Redesigning a minibinder for a Shewanella YqcC-like protein

The target was a YqcC-like domain-containing protein from Shewanella.

Target sequence: MPYIQTVQLLESLEQQLKINHLWSIQSPSDAELASVAPFACDTLRFEQWLQFIFIPKMSMLIQTQSPLPSKISLAPMAEHVWGNRTELAELTKLLAVLDNLLTGQ

Starting binder sequence: ESMFEIMMDFLEKKFEKMLEEYGEGMSLEEVEEELEHLKPVYDAFAYFSINPDENREVRLEEYEELWDEMVEEFMEELEERLN

Predicted complex (target, then binder):
């Protein structure tokens, strides 16, 4: 399991979200996080989903030495959401590196 | 716009592009390959968005049923546009 490499990528992702003003200081409400829809994502934007769902759950898997997911891909969504914003290209690249790391484990 | 709306918009645009290109340079095998590449994008949100509570299995089943329905509707429309 590539835990060290994943931690480094998650830290870089957090920093890039902060640098680009996509990191929220206000947490979603408990109702938003406890949504009964198939995805808690019915109330969150992509960057909020990364901040409040993806990063914390990946960190928990690492802390508990649990298996990391290997059949997921995030970069195509980043390209969809941010593809026309060249200032966000580093964010998309980080997610592509993470996709490759998790797929190759 | 919410993560769910973004995902649905993403898939809709991918499906629309394949419908336009199929038979005009895109083969059925290339359509099937694209669907295989889209599934992990869709699965990422289910894996992380569904809470590990008593309803997780039911929600995962709903997530898979939604994917299967979308692909079925897409494949039916693909076949209709062969002409």
């Amino acid at each position: 399991m590539p835990y060290i490499q994943t931690v480094q990528l998650l830290e870089s992702l957090e920093q890039q979200l902060k640098i680009n003003h996509l990191w929220s200081i206000q947490s979603p409400s408990d109702a938003e996080l406890a949504s009964v829809a198939p995805f808690a994502c019915d109330t969150l934007r992509f960057e909020q989903w990364l901040q409040f769902i993806f990063i914390p759950k990946m960190s928990m898997l690492i802390q508990t030495q649990s298996p990391l997911p290997s059949k997921i891909s995030l970069a195509p969504m980043a390209e969809h959401v941010w593809g026309n914003r060249t200032e966000l290209a580093e964010l998309t690249k980080l997610l592509a590196v993470l996709d490759n790391l998790l797929t190759g484990q | 716009e919410s993560m769910f709306e973004i995902m649905m918009d993403f898939l809709e645009k991918k499906f629309e592009k394949m419908l336009e290109e199929y038979g005009e340079g895109m083969s059925l095998e290339e359509v099937e390959e694209e669907l295989e590449h889209l599934k992990p994008v869709y699965d990422a949100f289910a894996y992380f968005s569904i809470n590990p509570d008593e309803n997780r299995e039911v929600r995962l089943e709903e997530y898979e049923e939604l994917w299967d329905e979308m692909v079925e509707e897409f494949m039916e429309e693909l076949e209709e546009r062969l002409n």

Every structure and outcome described here was computed, and none was measured.

Variant 1. S2E placed a negative charge in the binder's opening loop, where Ser2 rested against target Asp42 and Thr43. Predicted binding was essentially unchanged, and the starting design remained the reference. Glu2 kept the same partners, while binder Phe4 picked up target Pro38. An acid beside Asp42 apparently cost little, perhaps because it could turn toward solvent.

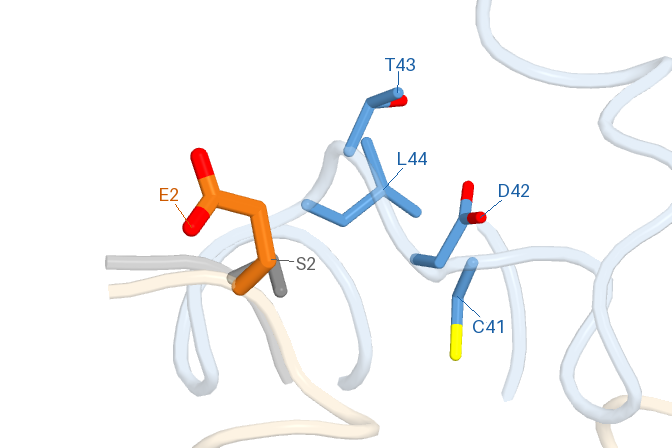
S2E beside target Asp42 and Thr43, with the old side chain in gray, the new one in orange and target residues in blue. Here and below, any dashes link polar atoms that lie close in one sampled model; the discussion ignores those that don't recur across predictions.

Variant 2. Y42I removed an aromatic ring from the binder's second helix, where Tyr42 only grazed target Phe39. The substitution made no real difference to predicted binding and was not kept. Ile42 found no lasting contact with the target, suggesting that the ring had contributed little.

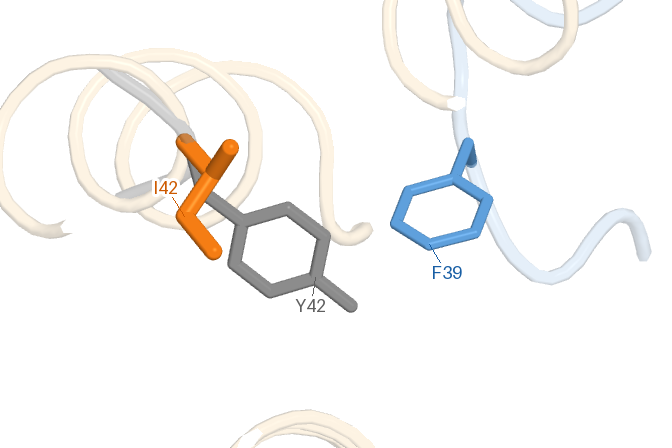
Y42I, shown with target Phe39.

Variant 3. In the first helix, F4L replaced a phenylalanine that lay against target Phe39 and Asp42. Modelled binding held level, so the reference stood. Leu4 touched both residues, and binder Val41 gained a contact with target Ser73. A smaller hydrophobic side chain seemed able to do the same job.

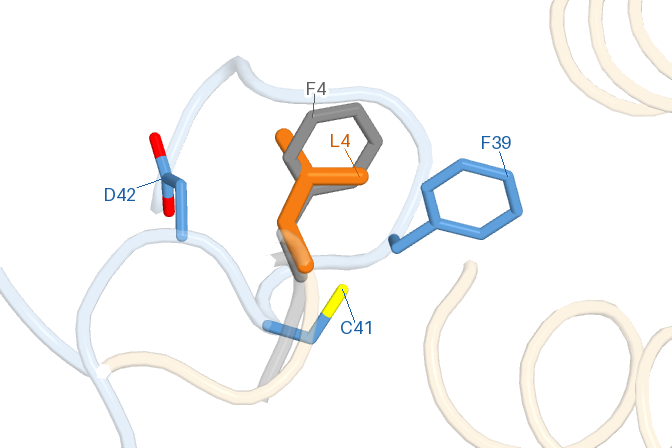
F4L next to target Phe39, Cys41 and Asp42.

Variant 4. D43E+A44W enlarged adjacent residues in the second helix. Binder Asp43 had brushed target Lys71 and Ile72, while Ala44 sat against Ile72. The pair was predicted to weaken binding and was dropped. Glu43 had no stable partner, Trp44 met target Leu68 and Pro69 instead of Ile72, and binder Pro40 also lost Ile72. The indole was probably too bulky for the alanine's place, although its effect was not isolated.

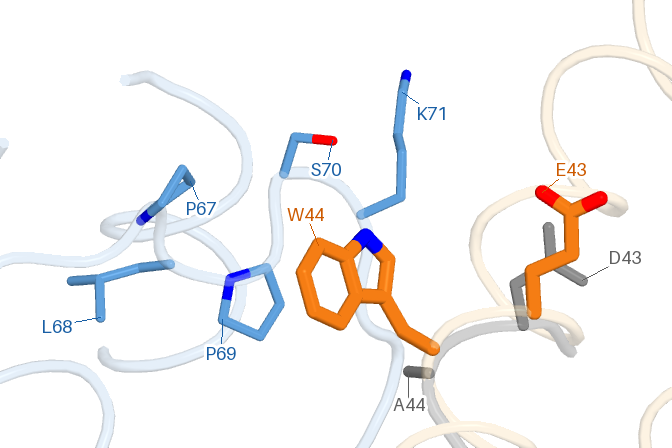
D43E+A44W near target Leu68, Pro69 and Lys71, with the old binder superimposed on the new pose.

Variant 5. M3N+I50E made two hydrophobic residues polar. In the first helix, Met3 had lain against target Arg45, Phe46 and Trp49 and shared a backbone hydrogen bond with Leu44; binder Ile50, in a loop, skimmed target Lys57. Predicted binding weakened, and neither substitution was kept. Asn3 retained only Trp49, while binder Glu50, through a backbone interaction, and Asn51 formed hydrogen bonds with Lys57. Losing methionine's cover of the aromatic patch plausibly outweighed those gains.

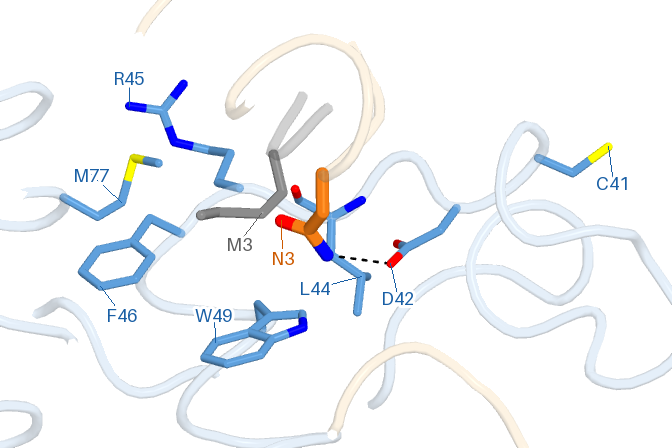
M3N among target Leu44, Arg45, Phe46 and Trp49.

Variant 6. S2K put a positive charge in place of the serine next to target Asp42 and Thr43. Computed binding stayed about the same, leaving the reference in place. Lys2 touched the same residues without forming a salt bridge. Since glutamate had also been neutral, charge seemed unimportant here.

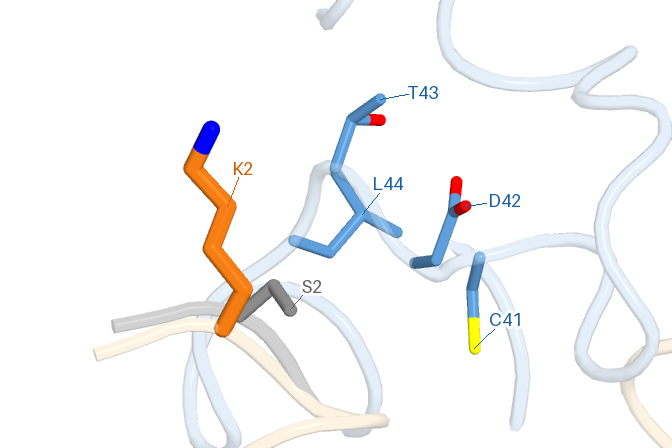
S2K alongside target Asp42 and Thr43.

Variant 7. P40R changed a second-helix proline that contacted target Ile72 and made a backbone-to-backbone hydrogen bond with Ser73. It was predicted to leave binding much as it was, and was not adopted. Arg40 preserved both interactions and also reached target Lys71. That extra contact, between like-charged residues, may have offered little net benefit.

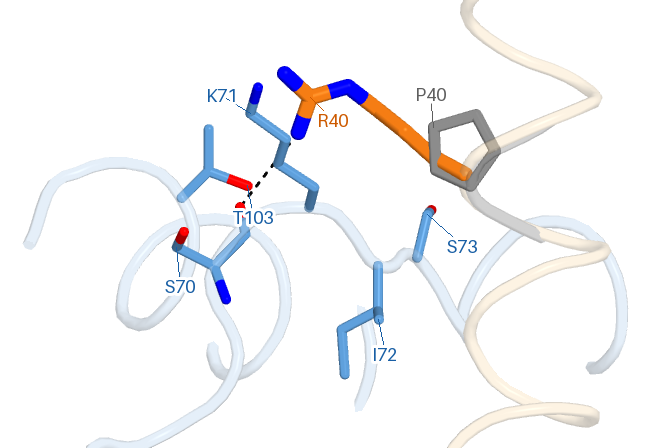
P40R with target Lys71, Ile72 and Ser73.

Variant 8. F45V shrank a second-helix residue nestled among target Phe39, Phe46, Trp49 and Met77. This weakened predicted binding, so Phe45 stayed. Val45 held on to Phe39 alone, and binder Ser2 and Met3 lost target Thr43 and Arg45, respectively. Valine is hydrophobic, but it was probably too short to fill the space the ring had occupied.

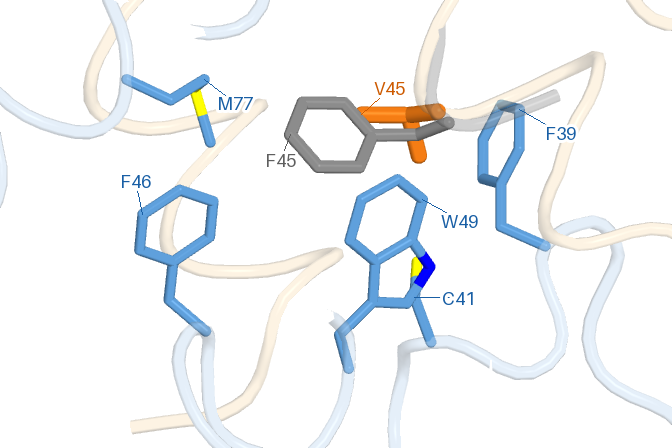
F45V amid target Phe39, Phe46, Trp49 and Met77.

Variant 9. P40A+F45Y replaced the proline beside target Ile72 and Ser73 and added a hydroxyl to the ring facing target Phe39, Phe46, Trp49 and Met77. Modelled binding was comparable to that of the reference, which was retained. Tyr45 exchanged Phe39 for target Leu74 and hydrogen-bonded to its backbone. Ala40 lost Ile72 and the Ser73 hydrogen bond. Tyrosine therefore looked tolerable, though a gain at one position could have masked a loss at the other.

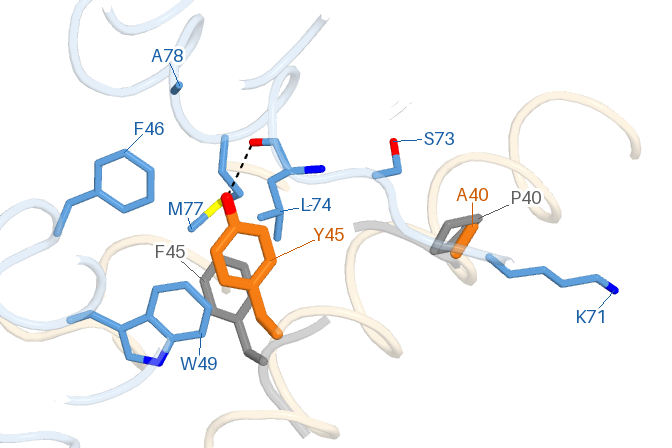
P40A+F45Y with target Phe46, Trp49, Ser73, Leu74 and Met77.

Variant 10. P40M+F48Y altered the same proline along with Phe48, late in the second helix. That ring was surrounded by target Trp49, Phe54, Lys57, Met58, Pro69 and Ile72, and the residue had a backbone hydrogen bond to Lys57. The variant was predicted to weaken binding greatly and was discarded. Tyr48 touched only Lys57 and Pro69, while Met40 lay against target Lys71 and Ser73; both positions lost their hydrogen bonds. Burying a hydroxyl in a largely nonpolar pocket was a likely problem, but methionine may have contributed.

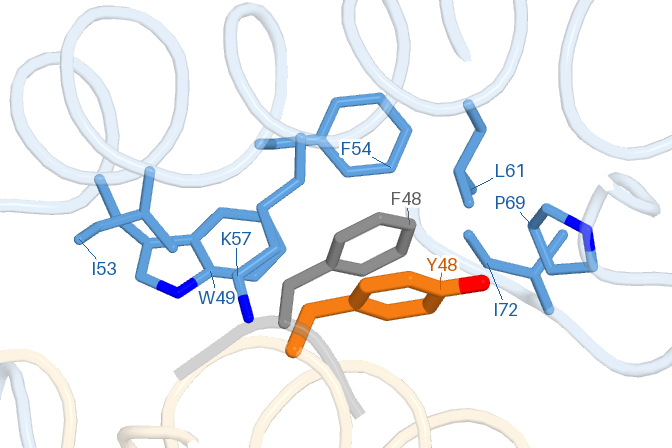
F48Y with target Trp49, Phe54, Lys57, Pro69 and Ile72.

Variant 11. F48W alone put a larger ring into the pocket lined by target Trp49, Phe54, Met58 and Ile72. Predicted binding weakened sharply, and Phe48 was retained. Trp48 kept most of the old partners and reached target Leu61, but lost Ile72. Binder Pro40 also lost Ile72, along with its hydrogen bond to target Ser73. The indole may have wedged the helix away from this target loop, implying a pocket with little room to spare.

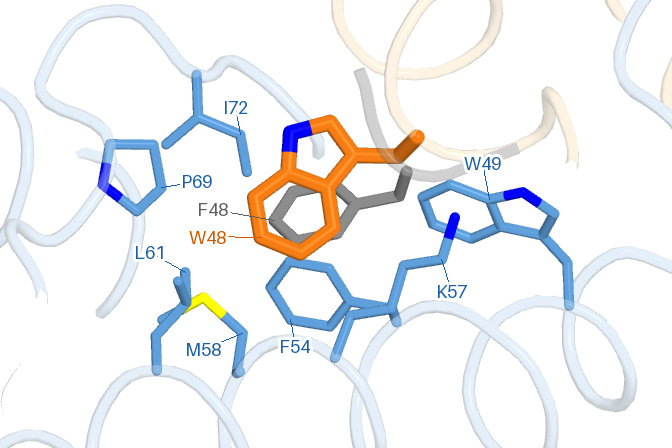
F48W among target Trp49, Phe54, Met58, Leu61 and Ile72.

Variant 12. F10H+A44W changed first-helix Phe10, which leaned on target Pro76, Met77 and His80, and the alanine against target Ile72. Together they weakened computed binding and were set aside. His10 no longer reached His80, Trp44 lay against target Pro69 and Lys71, and binder Pro40 lost its hold on Ile72 and Ser73. The resemblance to variant 4 suggested crowding by tryptophan, although the more polar histidine could also have cost something.

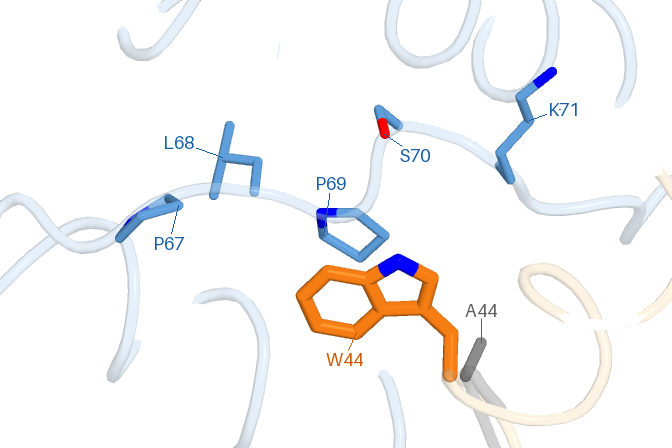
A44W near target Pro69 and Lys71, with the old binder overlaid on the new pose.

Variant 13. E1F+F4Y changed the binder's first residue, which made only glancing contact with target Leu44 and Arg45, and the ring against target Phe39 and Asp42. No clear change in binding was predicted, so the reference stood. Phe1 remained peripheral, and Tyr4 kept Phe39 but lost Asp42. An added hydrophobic ring presumably earns little when it stays outside the interface.

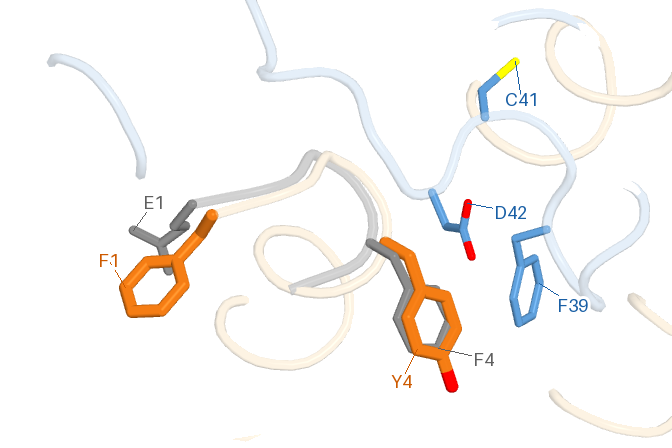
E1F+F4Y, shown with target Phe39, Cys41 and Asp42.

Variant 14. S2G removed the side chain from the loop residue resting on target Asp42 and Thr43. This was predicted to strengthen binding, and the variant became the reference. Gly2 only brushed Asp42, Thr43 and Leu44. Binder Val41 gained target Ser73, but that had also happened in neutral variants, so the contacts did not explain the result. Glycine's backbone freedom may have helped neighbouring Met3 settle.

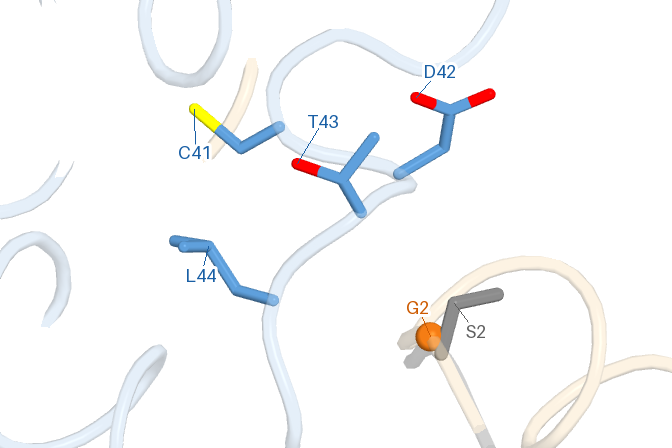
S2G beside target Asp42, Thr43 and Leu44.

Variant 15. M3Y+D9Y was built on the Gly2 reference. Binder Met3 contacted target Leu44, Arg45, Phe46 and Trp49, while binder Asp9 hydrogen-bonded to target His80. Modelled binding weakened, and the pair was dropped. The binder shifted on the target: Tyr3 met Gln48, Trp49 and Ile53, Tyr9 met Asp42, and the hydrogen bonds to Leu44 and His80 disappeared. Binder Phe4 and Phe45 also lost target Phe39. A rigid ring may have fitted poorly where flexible methionine had been, but either substitution could have driven the shift.

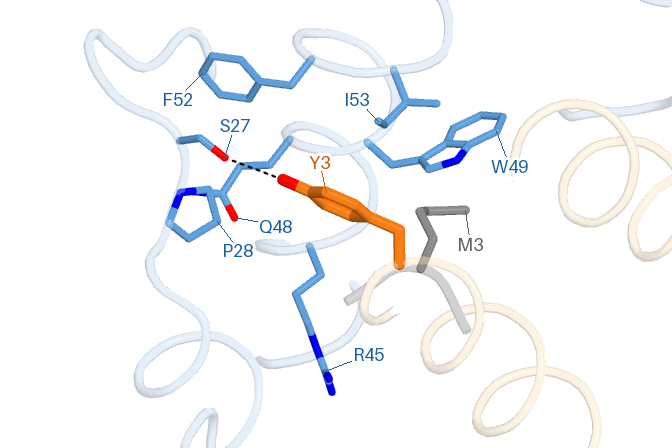
M3Y near target Gln48, Trp49 and Ile53, with the old binder superimposed on the new pose.

Variant 16. P40V+A44T introduced beta-branched residues into the second helix of the Gly2 reference. Pro40 and Ala44 had both touched target Ile72, and Pro40 shared a backbone hydrogen bond with target Ser73. The combination strengthened predicted binding and became the new reference. Val40 lost that bond but lay along target Lys71, Ile72 and Ser73. Thr44 contacted Ile72, Ser73 and Leu74 and hydrogen-bonded to the Ser73 backbone. Threonine plausibly supplied a polar partner without tryptophan's bulk, though neither substitution was tested alone.

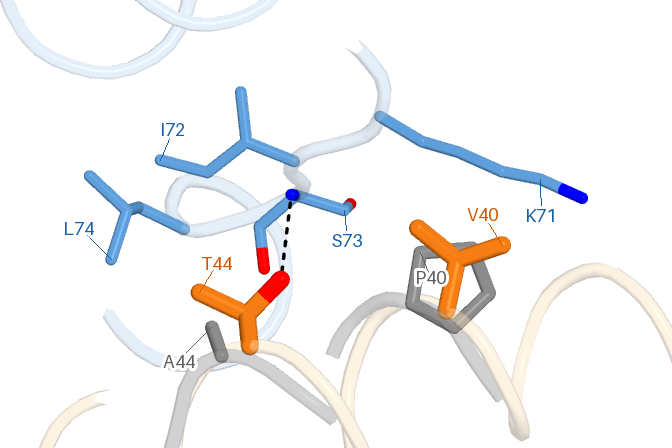
P40V+A44T along target Lys71, Ile72, Ser73 and Leu74.

The best design overall carried S2G+P40V+A44T. It was predicted to bind more strongly than the starting binder, and its interface was modelled with confidence.

Final binder sequence: EGMFEIMMDFLEKKFEKMLEEYGEGMSLEEVEEELEHLKVVYDTFAYFSINPDENREVRLEEYEELWDEMVEEFMEELEERLN

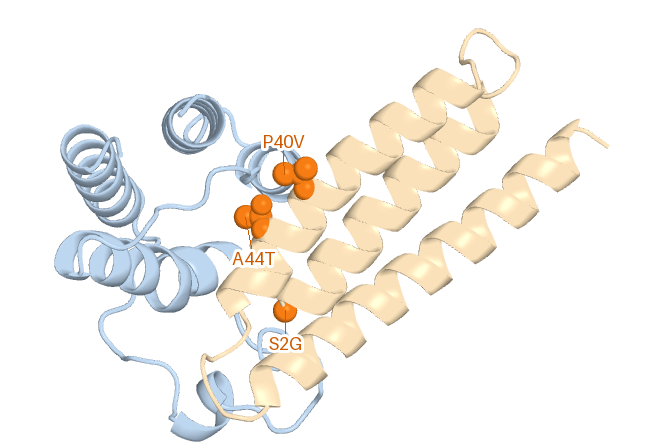
The final complex, with the target in pale blue, the binder in pale orange and side chains that differ from the start as orange spheres.

For this target, the predictions favored a closely fitted hydrophobic core. Binder position 48 was best served by phenylalanine, in the pocket around target Trp49, Phe54, Met58 and Ile72. Position 45 called for an aromatic ring against target Phe46, Trp49 and Met77, with tyrosine apparently acceptable. From the first helix, the favored design used flexible Met3 to cover target Phe46 and Trp49, Phe10 to meet target Pro76, Met77 and His80, and Asp9 to hydrogen-bond with His80, although these positions were only changed in pairs.

Around that core, the predictions favored glycine at binder position 2, and valine at 40 together with threonine at 44, compact residues that followed target Lys71 to Leu74 and offered its backbone a hydrogen bond. The substitutions tried at binder positions 1, 4 and 42 mattered little, as did added charge at 2 or 40. The clearest things to avoid were a larger ring at 48 and a short side chain at 45. On the less direct evidence of paired substitutions, the predictions also disfavored tyrosine at 48, tryptophan at 44, and asparagine or tyrosine at 3.